Q: The target is the host cell division inhibitor Icd-like protein from Gammaproteobacteria: MREQPPTRHRPTLYLVYATPLADGRTVKDTVAARDEDEAYQKARELYPRDRFAVTVYLQSADDD

The starting antibody Fv, numbered sequentially along each chain, is: VH: QVQLKESGPGLVAPSQSLSITCTVSGFSLTDNAVHWVRQPPGKGLEWLGMMLDEDNKSYNSALKSRLSISKDNSKSQVFLKMNSLQTDDTAMYYCASNPIGSRYIIHYWGQGTSVTVSS VL: DIVMTQSPSSLAMSVGQKVTMNCKSSQSLLRSYDGKNALAWYQQKPGQSPKLLIYFASTRASGVPDRFIGSGSGTDFTLTISSVEAEDLADYFCQQNYRVPLTFGGGTKVEIK

Modelled complex:
């Protein structure tokens, strides 16, 4: 699959918080994605909807 | 019972720095993001920034160069620092929280602390 | 930044009347991955801090009375108070939580005659 050429050479990172629908602790993970839709899709490959609630947050590479 | 309480200097001279502490109880800072919002007298709400952890901080674009947010999980405290204050920075300053699963949806607000910038 | 515009800036109503206020965003708040609108409404009574009323455009927060009804999608949103009560005297703010920086509308002041 050919992705859009990046205008910068740094990937955009997203924090993934996955909480088991059953009893369990929230898991923190990181995915690289072009946008939030792709980040959510990648998170769902790792944390399927039938077992996890998933929330994604943009991780700023320079957020100060 | 969830509570957030701001503590600030009240009066600040122009060009000086503002430091406000938000002390939280009833939830863990590891499970919530904290936002800072201000409201000039008689005006609307202006979002200043947020922090979940060092990997997730964001600031209002117009104010980014003057703002810093940090926290101390062991003290249940979040800190706002704002540099180079001017009279139009006079406002009520609020801390507020979003539970981690609610993604940017602010559920709880502090009572606010009034900051006046005057010589 | 996503610009949020509210109208009217103020209104006055008698107890029992229907209150309608509008919020418009400069771009769509509809999240494609789950179909939810990232739009919240807050109530701020005189001398108090804001309180969450509505999230996802139409979901009432816990403890919020049924008379508060959020609707709309995409860029156009409405908060309705179906039968206003004296305690509803407040400023009402919409906010986009689609992406940072988060932005608020300018507010609608509701007065009770």
């Amino acid at each position: 699959m050919r992705e859009q050429p990046p205008t910068r050479h740094r990937p955009t990172l997203y924090l993934v918080y996955a909480t088991p629908l059953a009893d369990g602790r929230t898991v923190k993970d990181t995915v690289a994605a072009r946008d939030e839709d792709e980040a959510y899709q990648k998170a769902r490959e790792l944390y399927p909807r039938d077992r996890f609630a998933v929330t994604v947050y943009l991780q700023s590479a320079d957020d100060d | 019972q969830v509570q957030l309480k701001e503590s600030g200097p009240g009066l600040v001279a122009p060009s000086q720095s503002l430091s406000i502490t938000c002390t939280v109880s009833g939830f863990s800072l590891t499970d919530n993001a904290v936002h800072w919002v201000r409201q000039p007298p008689g005006k609307g709400l202006e979002w200043l920034g947020m922090m979940l952890d060092e990997d997730n901080k964001s600031y209002n674009s117009a104010l980014k160069s003057r703002l810093s947010i940090s926290k101390d999980n062991s003290k249940s405290q979040v800190f706002l620092k704002m540099n180079s204050l001017q009279t139009d920075d006079t406002a009520m300053y609020y801390c507020a929280s979003n539970p981690i699963g609610s993604r940017y949806i602010i559920h709880y607000w502090g009572q606010g602390t009034s900051v006046t910038v005057s010589s | 930044d996503i610009v949020m515009t509210q109208s009217p800036s103020s209104l006055a109503m008698s107890v029992g009347q229907k209150v309608t206020m509008n919020c418009k965003s400069s771009q769509s708040l509809l999240r494609s991955y789950d179909g939810k609108n990232a739009l919240a409404w807050y109530q701020q009574k005189p001398g108090q801090s804001p309180k969450l009323l509505i999230y996802f455009a139409s979901t009432r927060a816990s403890g919020v009375p049924d008379r508060f009804i959020g609707s709309g999608s995409g860029t156009d949103f409405t908060l309705t108070i179906s039968s206003v009560e004296a305690e509803d005297l407040a400023d009402y703010f919409c906010q986009q939580n689609y992406r940072v920086p988060l932005t608020f509308g300018g507010g609608t002041k509701v007065e009770i005659k």

A: All structures and binding outcomes discussed here are computed rather than measured.

Q: What do heavy-chain N56L and light-chain S32Y do?

A: Predicted binding is about the same, so the start remains the working design. Leucine keeps asparagine's packing against target L15 and Y57 and adds Y17. Tyrosine, like serine, hydrogen-bonds to target D37, though through its backbone.

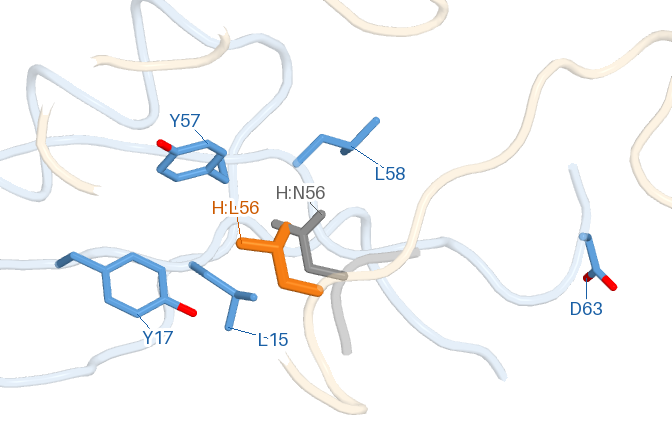
Heavy-chain N56L is shown near target L15, Y17 and Y57, with the old side chain gray, the new one orange and target residues blue. Only one of the repeated predictions is pictured each time, with dashes for its possible hydrogen bonds; the description keeps to bonds found in a majority of the models.

Q: How about heavy-chain L52I with D53F?

A: This design is predicted to bind more weakly. Isoleucine contacts target Y57 instead of Y17. Phenylalanine lies against target L15, Y17 and K28, but cannot supply aspartate's hydrogen bond to Y17 or salt bridge to K28. Heavy-chain D55 also loses its bridge to that lysine, so lost charge pairing may contribute.

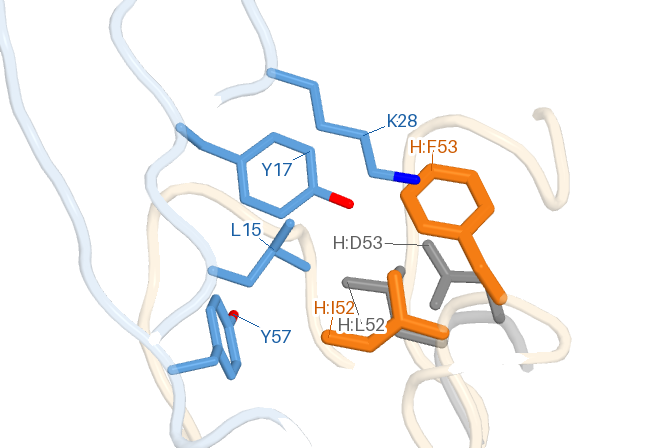
Heavy-chain D53F and L52I appear with target L15, Y17, K28 and Y57.

Q: And heavy-chain R103M with light-chain Y33N?

A: Weaker binding is predicted. Neutral methionine gives up arginine's salt bridge to target E36, hydrogen bond to the V56 backbone and packing on Y57. Asparagine still hydrogen-bonds to target E36 but loses the tyrosine's packing against E36 and Y40. A new bridge from light-chain R31 to target E36 apparently cannot compensate.

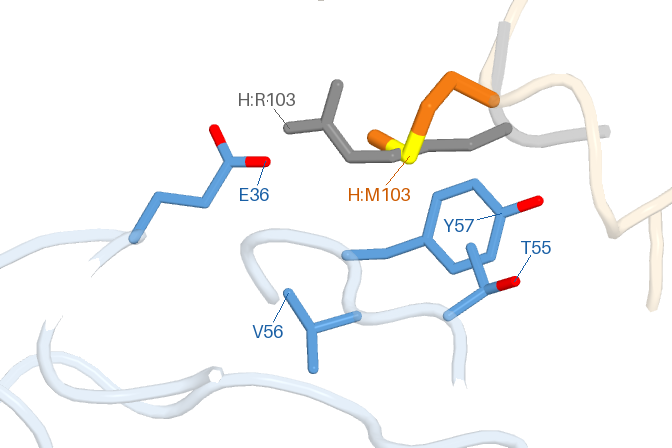
Heavy-chain R103M is drawn with target E36, T55, V56 and Y57.

Q: What happens with heavy-chain D55Y and light-chain Y98Q?

A: The design is predicted to bind far more weakly. The aspartate pairs with target K28, hydrogen-bonds to Q59 and packs against L15, while the light-chain tyrosine only grazes target E36. The variant cannot be placed reliably, so its contacts offer no explanation.

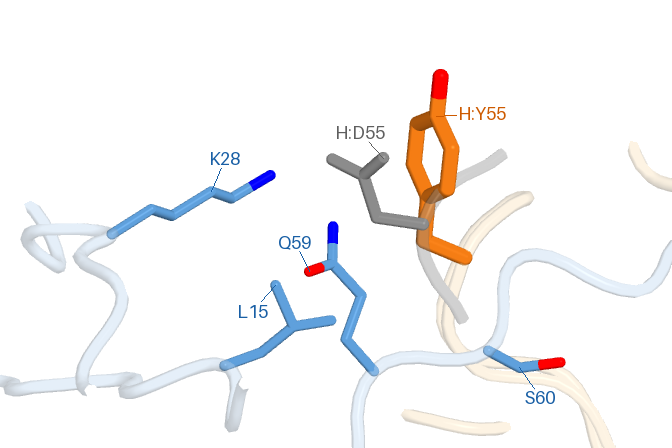
Heavy-chain D55Y is shown with target L15, K28, Q59 and S60.

Q: What if heavy-chain L52I comes with Y59K?

A: Predicted binding is essentially unchanged, and neither is kept. Isoleucine touches target Y57 as well as Y17. Where tyrosine has no lasting contact, lysine reaches the target's acidic tail, hydrogen-bonding to D62 and D63 and pairing with D64. Such exposed contacts may be worth little in water.

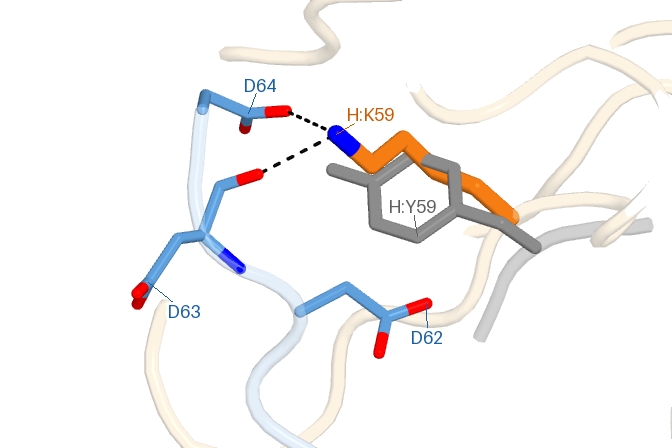
Heavy-chain Y59K appears beside target D62, D63 and D64.

Q: How do heavy-chain P99H and G101Q fare?

A: The pair is predicted to bind more tightly and enters the working design. Glycine offers only a backbone hydrogen bond to target T55. Glutamine reaches from CDR-H3 to the target's strands, bonding to T19 and the backbones of Y17, V54 and T55 while packing against T19, A53, V54 and T55. Its amide both donates and accepts hydrogen bonds, which probably suits this site. Histidine, like proline, merely brushes target Y57.

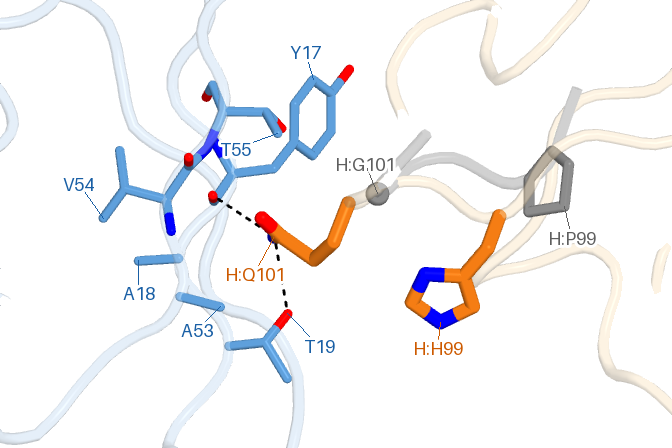
Heavy-chain G101Q and P99H are shown with target Y17, T19, A53, V54 and T55.

Q: What about heavy-chain I100L and Q101L?

A: They are predicted to weaken binding. Heavy-chain L100 keeps the packing on target Y17 and adds Y57, but loses a backbone bond to T55. Heavy-chain L101 still lies against target T19 and A53, yet lacks glutamine's side-chain hydrogen bonds, a plausible cost.

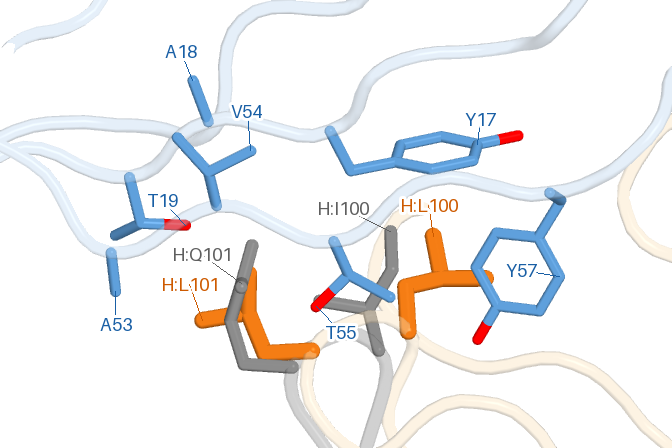
Heavy-chain Q101L and I100L appear with target Y17, T19, A53, T55 and Y57.

Q: And heavy-chain E54G with Q101T?

A: This design is predicted to bind more weakly. Neither glutamate nor glycine holds a steady contact. Threonine seems too short to replace glutamine's network, only skimming target T19, T55 and Y57, and the antibody shifts on the target.

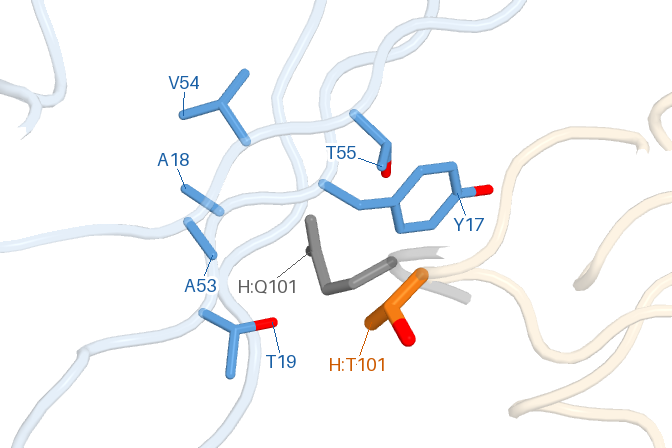
Heavy-chain Q101T is drawn with target Y17, T19, V54 and T55.

Q: What comes of heavy-chain S58D and Y59F?

A: Binding is expected to be weaker. Neither original residue engages the target steadily, nor does phenylalanine, and aspartate just grazes target S60. Nearby, heavy-chain D55 loses target L15 and K28, and heavy-chain N56 loses its bond to target Y17. Added negative charge near the acidic tail might be unfavorable.

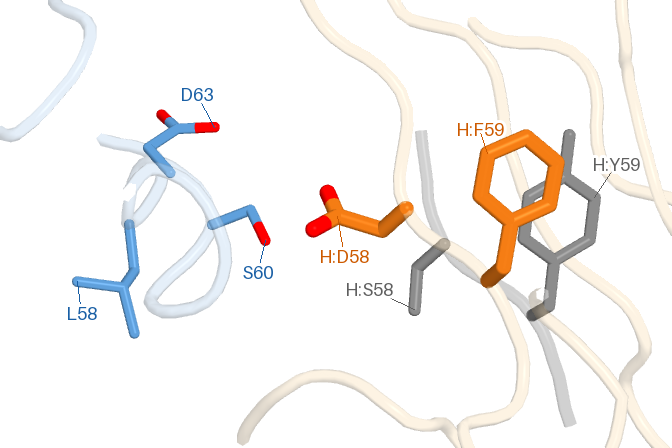
Heavy-chain S58D and Y59F are shown with target L58, S60 and D63.

Q: How about heavy-chain S58Y with the reversion H99P?

A: Tighter binding is predicted, and this becomes the working design. Unlike serine, tyrosine reaches from CDR-H2 to bond with the backbones of target L58 and S60 and rest against Q59 and S60, the likely source of the gain. The pose shifts, bringing heavy-chain L52 onto target L15 and Y57, while heavy-chain D55 trades its bridge to target K28 for a backbone bond to S60. Proline, like histidine, scarcely meets target Y57.

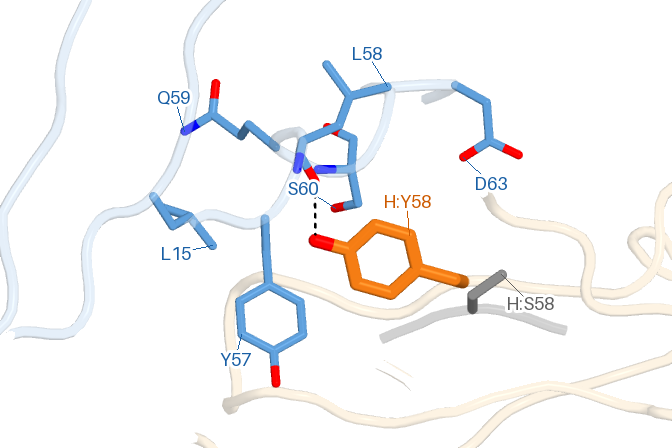
Heavy-chain S58Y appears with target L58, Q59 and S60.

Q: What do heavy-chain Y58N and light-chain S32R do?

A: The result is predicted to bind more weakly. Asparagine hardly reaches target L58 and S60, and heavy-chain N56 also loses its bonds to target S60. Arginine replaces serine's bond to target D37 with a backbone bond and packing, but forms no salt bridge. Losing tyrosine's reach is the likelier cause.

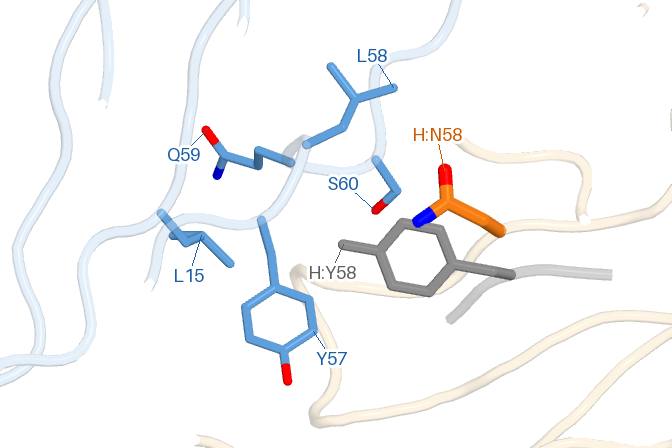
Heavy-chain Y58N is drawn with target L58, Q59 and S60.

Q: And heavy-chain I106L with light-chain A38L?

A: This design is predicted to bind more tightly, and both substitutions join the working design. Neither position contacts the target steadily, before or after. However, heavy-chain N98 gains a hydrogen bond to target Y57, and heavy-chain I100 now packs against that ring. The leucines may help position CDR-H3 indirectly.

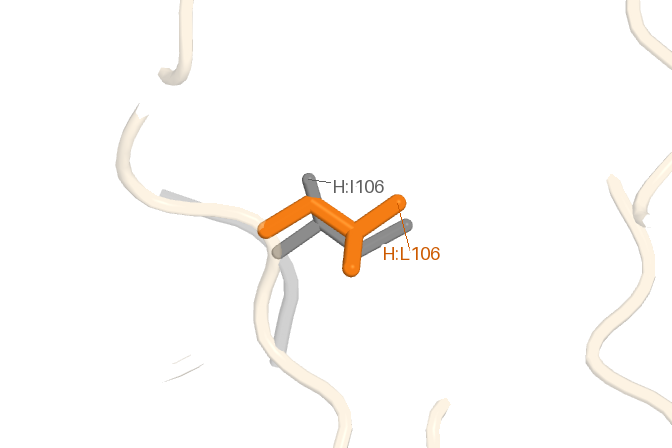
Heavy-chain I106L is shown with no target residue close enough to draw.

Q: What happens with heavy-chain D53N and light-chain Y33F?

A: Predicted binding stays about level, so the working design stands. Asparagine exchanges the salt bridge to target K28 for a hydrogen bond to Y17. Phenylalanine loses tyrosine's bond to target E36 but keeps its packing on E36, D37 and Y40, while light-chain R31 gains a bridge to target E36. The ring may matter more than the hydroxyl.

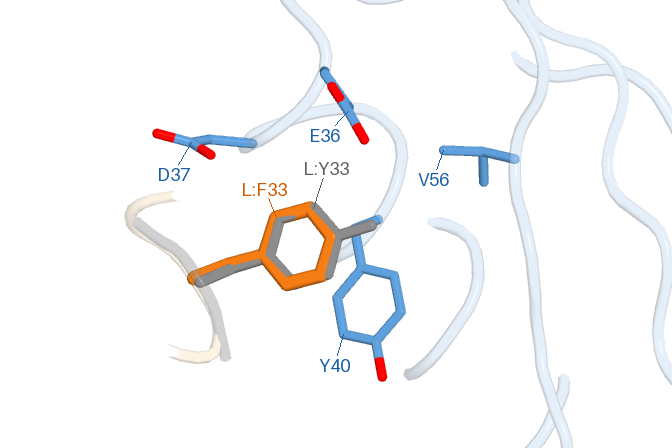
Light-chain Y33F appears with target E36, D37 and Y40.

Q: How do heavy-chain Y104V and light-chain S32Y fare?

A: The prediction is weaker binding. Valine barely reaches target Y57, where the aromatic ring packs, and heavy-chain I100 loses its packing there too. The light-chain tyrosine again bonds to target D37 through its backbone. Since that substitution also appears in a neutral design, suspicion falls on valine.

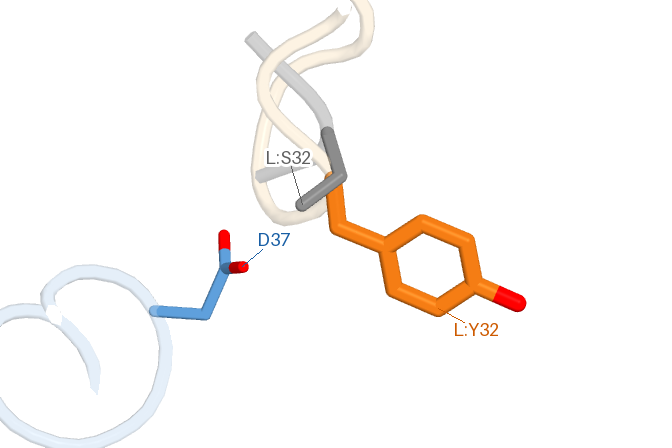
Light-chain S32Y is shown beside target D37.

Q: What about heavy-chain L52E and I100G?

A: This design is predicted to bind far more weakly. Leucine and isoleucine both cover target Y17 and Y57, and leucine also meets L15. No dependable pose emerges for the variant, but adding a charge and removing a side chain would plausibly spoil this hydrophobic patch.

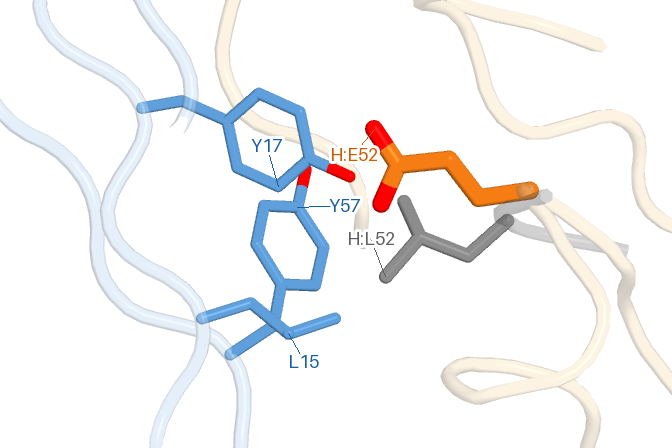
Heavy-chain L52E is laid onto the earlier design's pose, with target L15, Y17 and Y57.

Q: And heavy-chain Q101M with R103I?

A: Together they are predicted to weaken binding. Methionine packs along target Y17, A53, V54 and T55 without glutamine's side-chain bonds. Isoleucine retains packing on target T55 and Y57 but loses arginine's links to E36 and the V56 backbone. Packing alone seems insufficient.

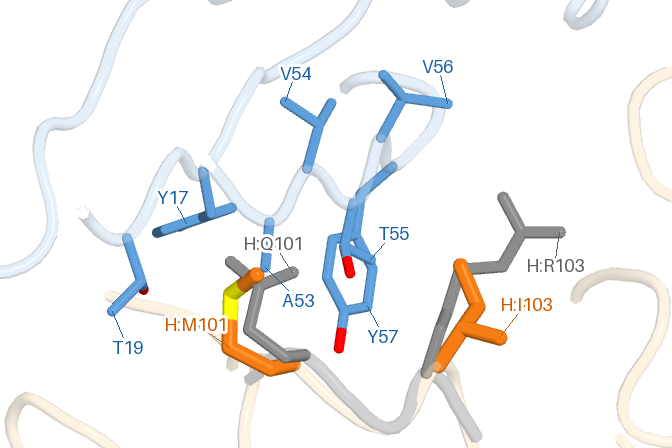
Heavy-chain Q101M and R103I appear with target Y17, T19, T55, V56 and Y57.

Q: What comes of heavy-chain N56F and Q101T?

A: Far weaker binding is predicted. Phenylalanine lies against target L15, Y17 and Y57 but forfeits asparagine's bonds to S60. Of glutamine's contacts, threonine keeps only the backbone bond to target T55. Loosening both CDR-H2 and CDR-H3 may explain the size of the drop.

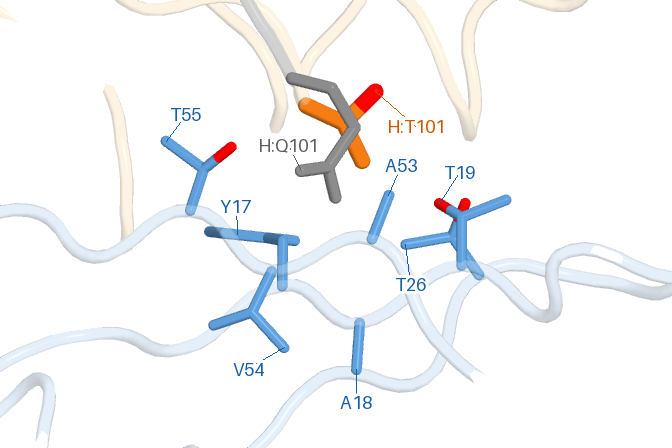
Heavy-chain Q101T is drawn with target Y17, T19, A53, V54 and T55.

Q: Which design is best overall?

A: The one carrying heavy-chain S58Y, G101Q and I106L with light-chain A38L. It is predicted to bind far more tightly than the start, with a confidently modelled interface.

Its sequence is: VH: QVQLKESGPGLVAPSQSLSITCTVSGFSLTDNAVHWVRQPPGKGLEWLGMMLDEDNKYYNSALKSRLSISKDNSKSQVFLKMNSLQTDDTAMYYCASNPIQSRYILHYWGQGTSVTVSS VL: DIVMTQSPSSLAMSVGQKVTMNCKSSQSLLRSYDGKNLLAWYQQKPGQSPKLLIYFASTRASGVPDRFIGSGSGTDFTLTISSVEAEDLADYFCQQNYRVPLTFGGGTKVEIK

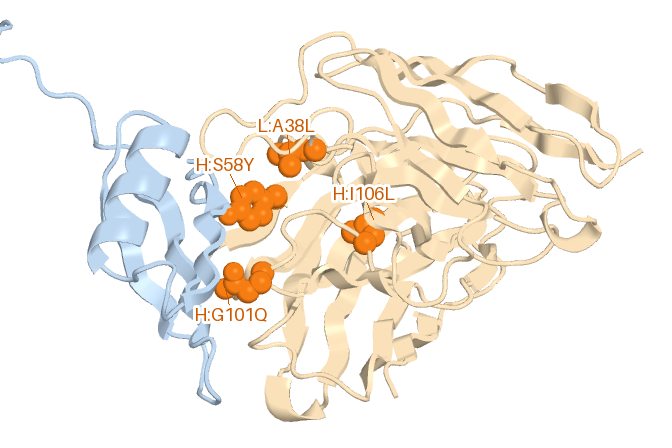
The final complex shows the target in pale blue, the binder in pale orange and side chains that differ from the start as orange spheres.

Q: What does this target want from a binder?

A: The predictions favor a hydrophobic center surrounded by side chains long enough to hydrogen-bond to the target's backbone, although paired substitutions leave individual credit uncertain. Heavy-chain L52, I100 and Y104 supply nonpolar or aromatic cover for target L15, Y17 and Y57. Heavy-chain Q101 brings an amide to the strands, while heavy-chain Y58 and N56 hold the stretch around target S60. At the target's helix, E36 pairs with positively charged heavy-chain R103, and an aromatic ring suits light-chain position 33. Leucines at heavy-chain 106 and light-chain 38 appear to help indirectly.

The predictions disfavor charge or lost bulk in the center, short or nonpolar replacements for heavy-chain Q101, nonpolar ones for heavy-chain R103, and small polar residues at heavy-chain 58. Extra salt bridges to the target's acidic tail bring no clear predicted gain.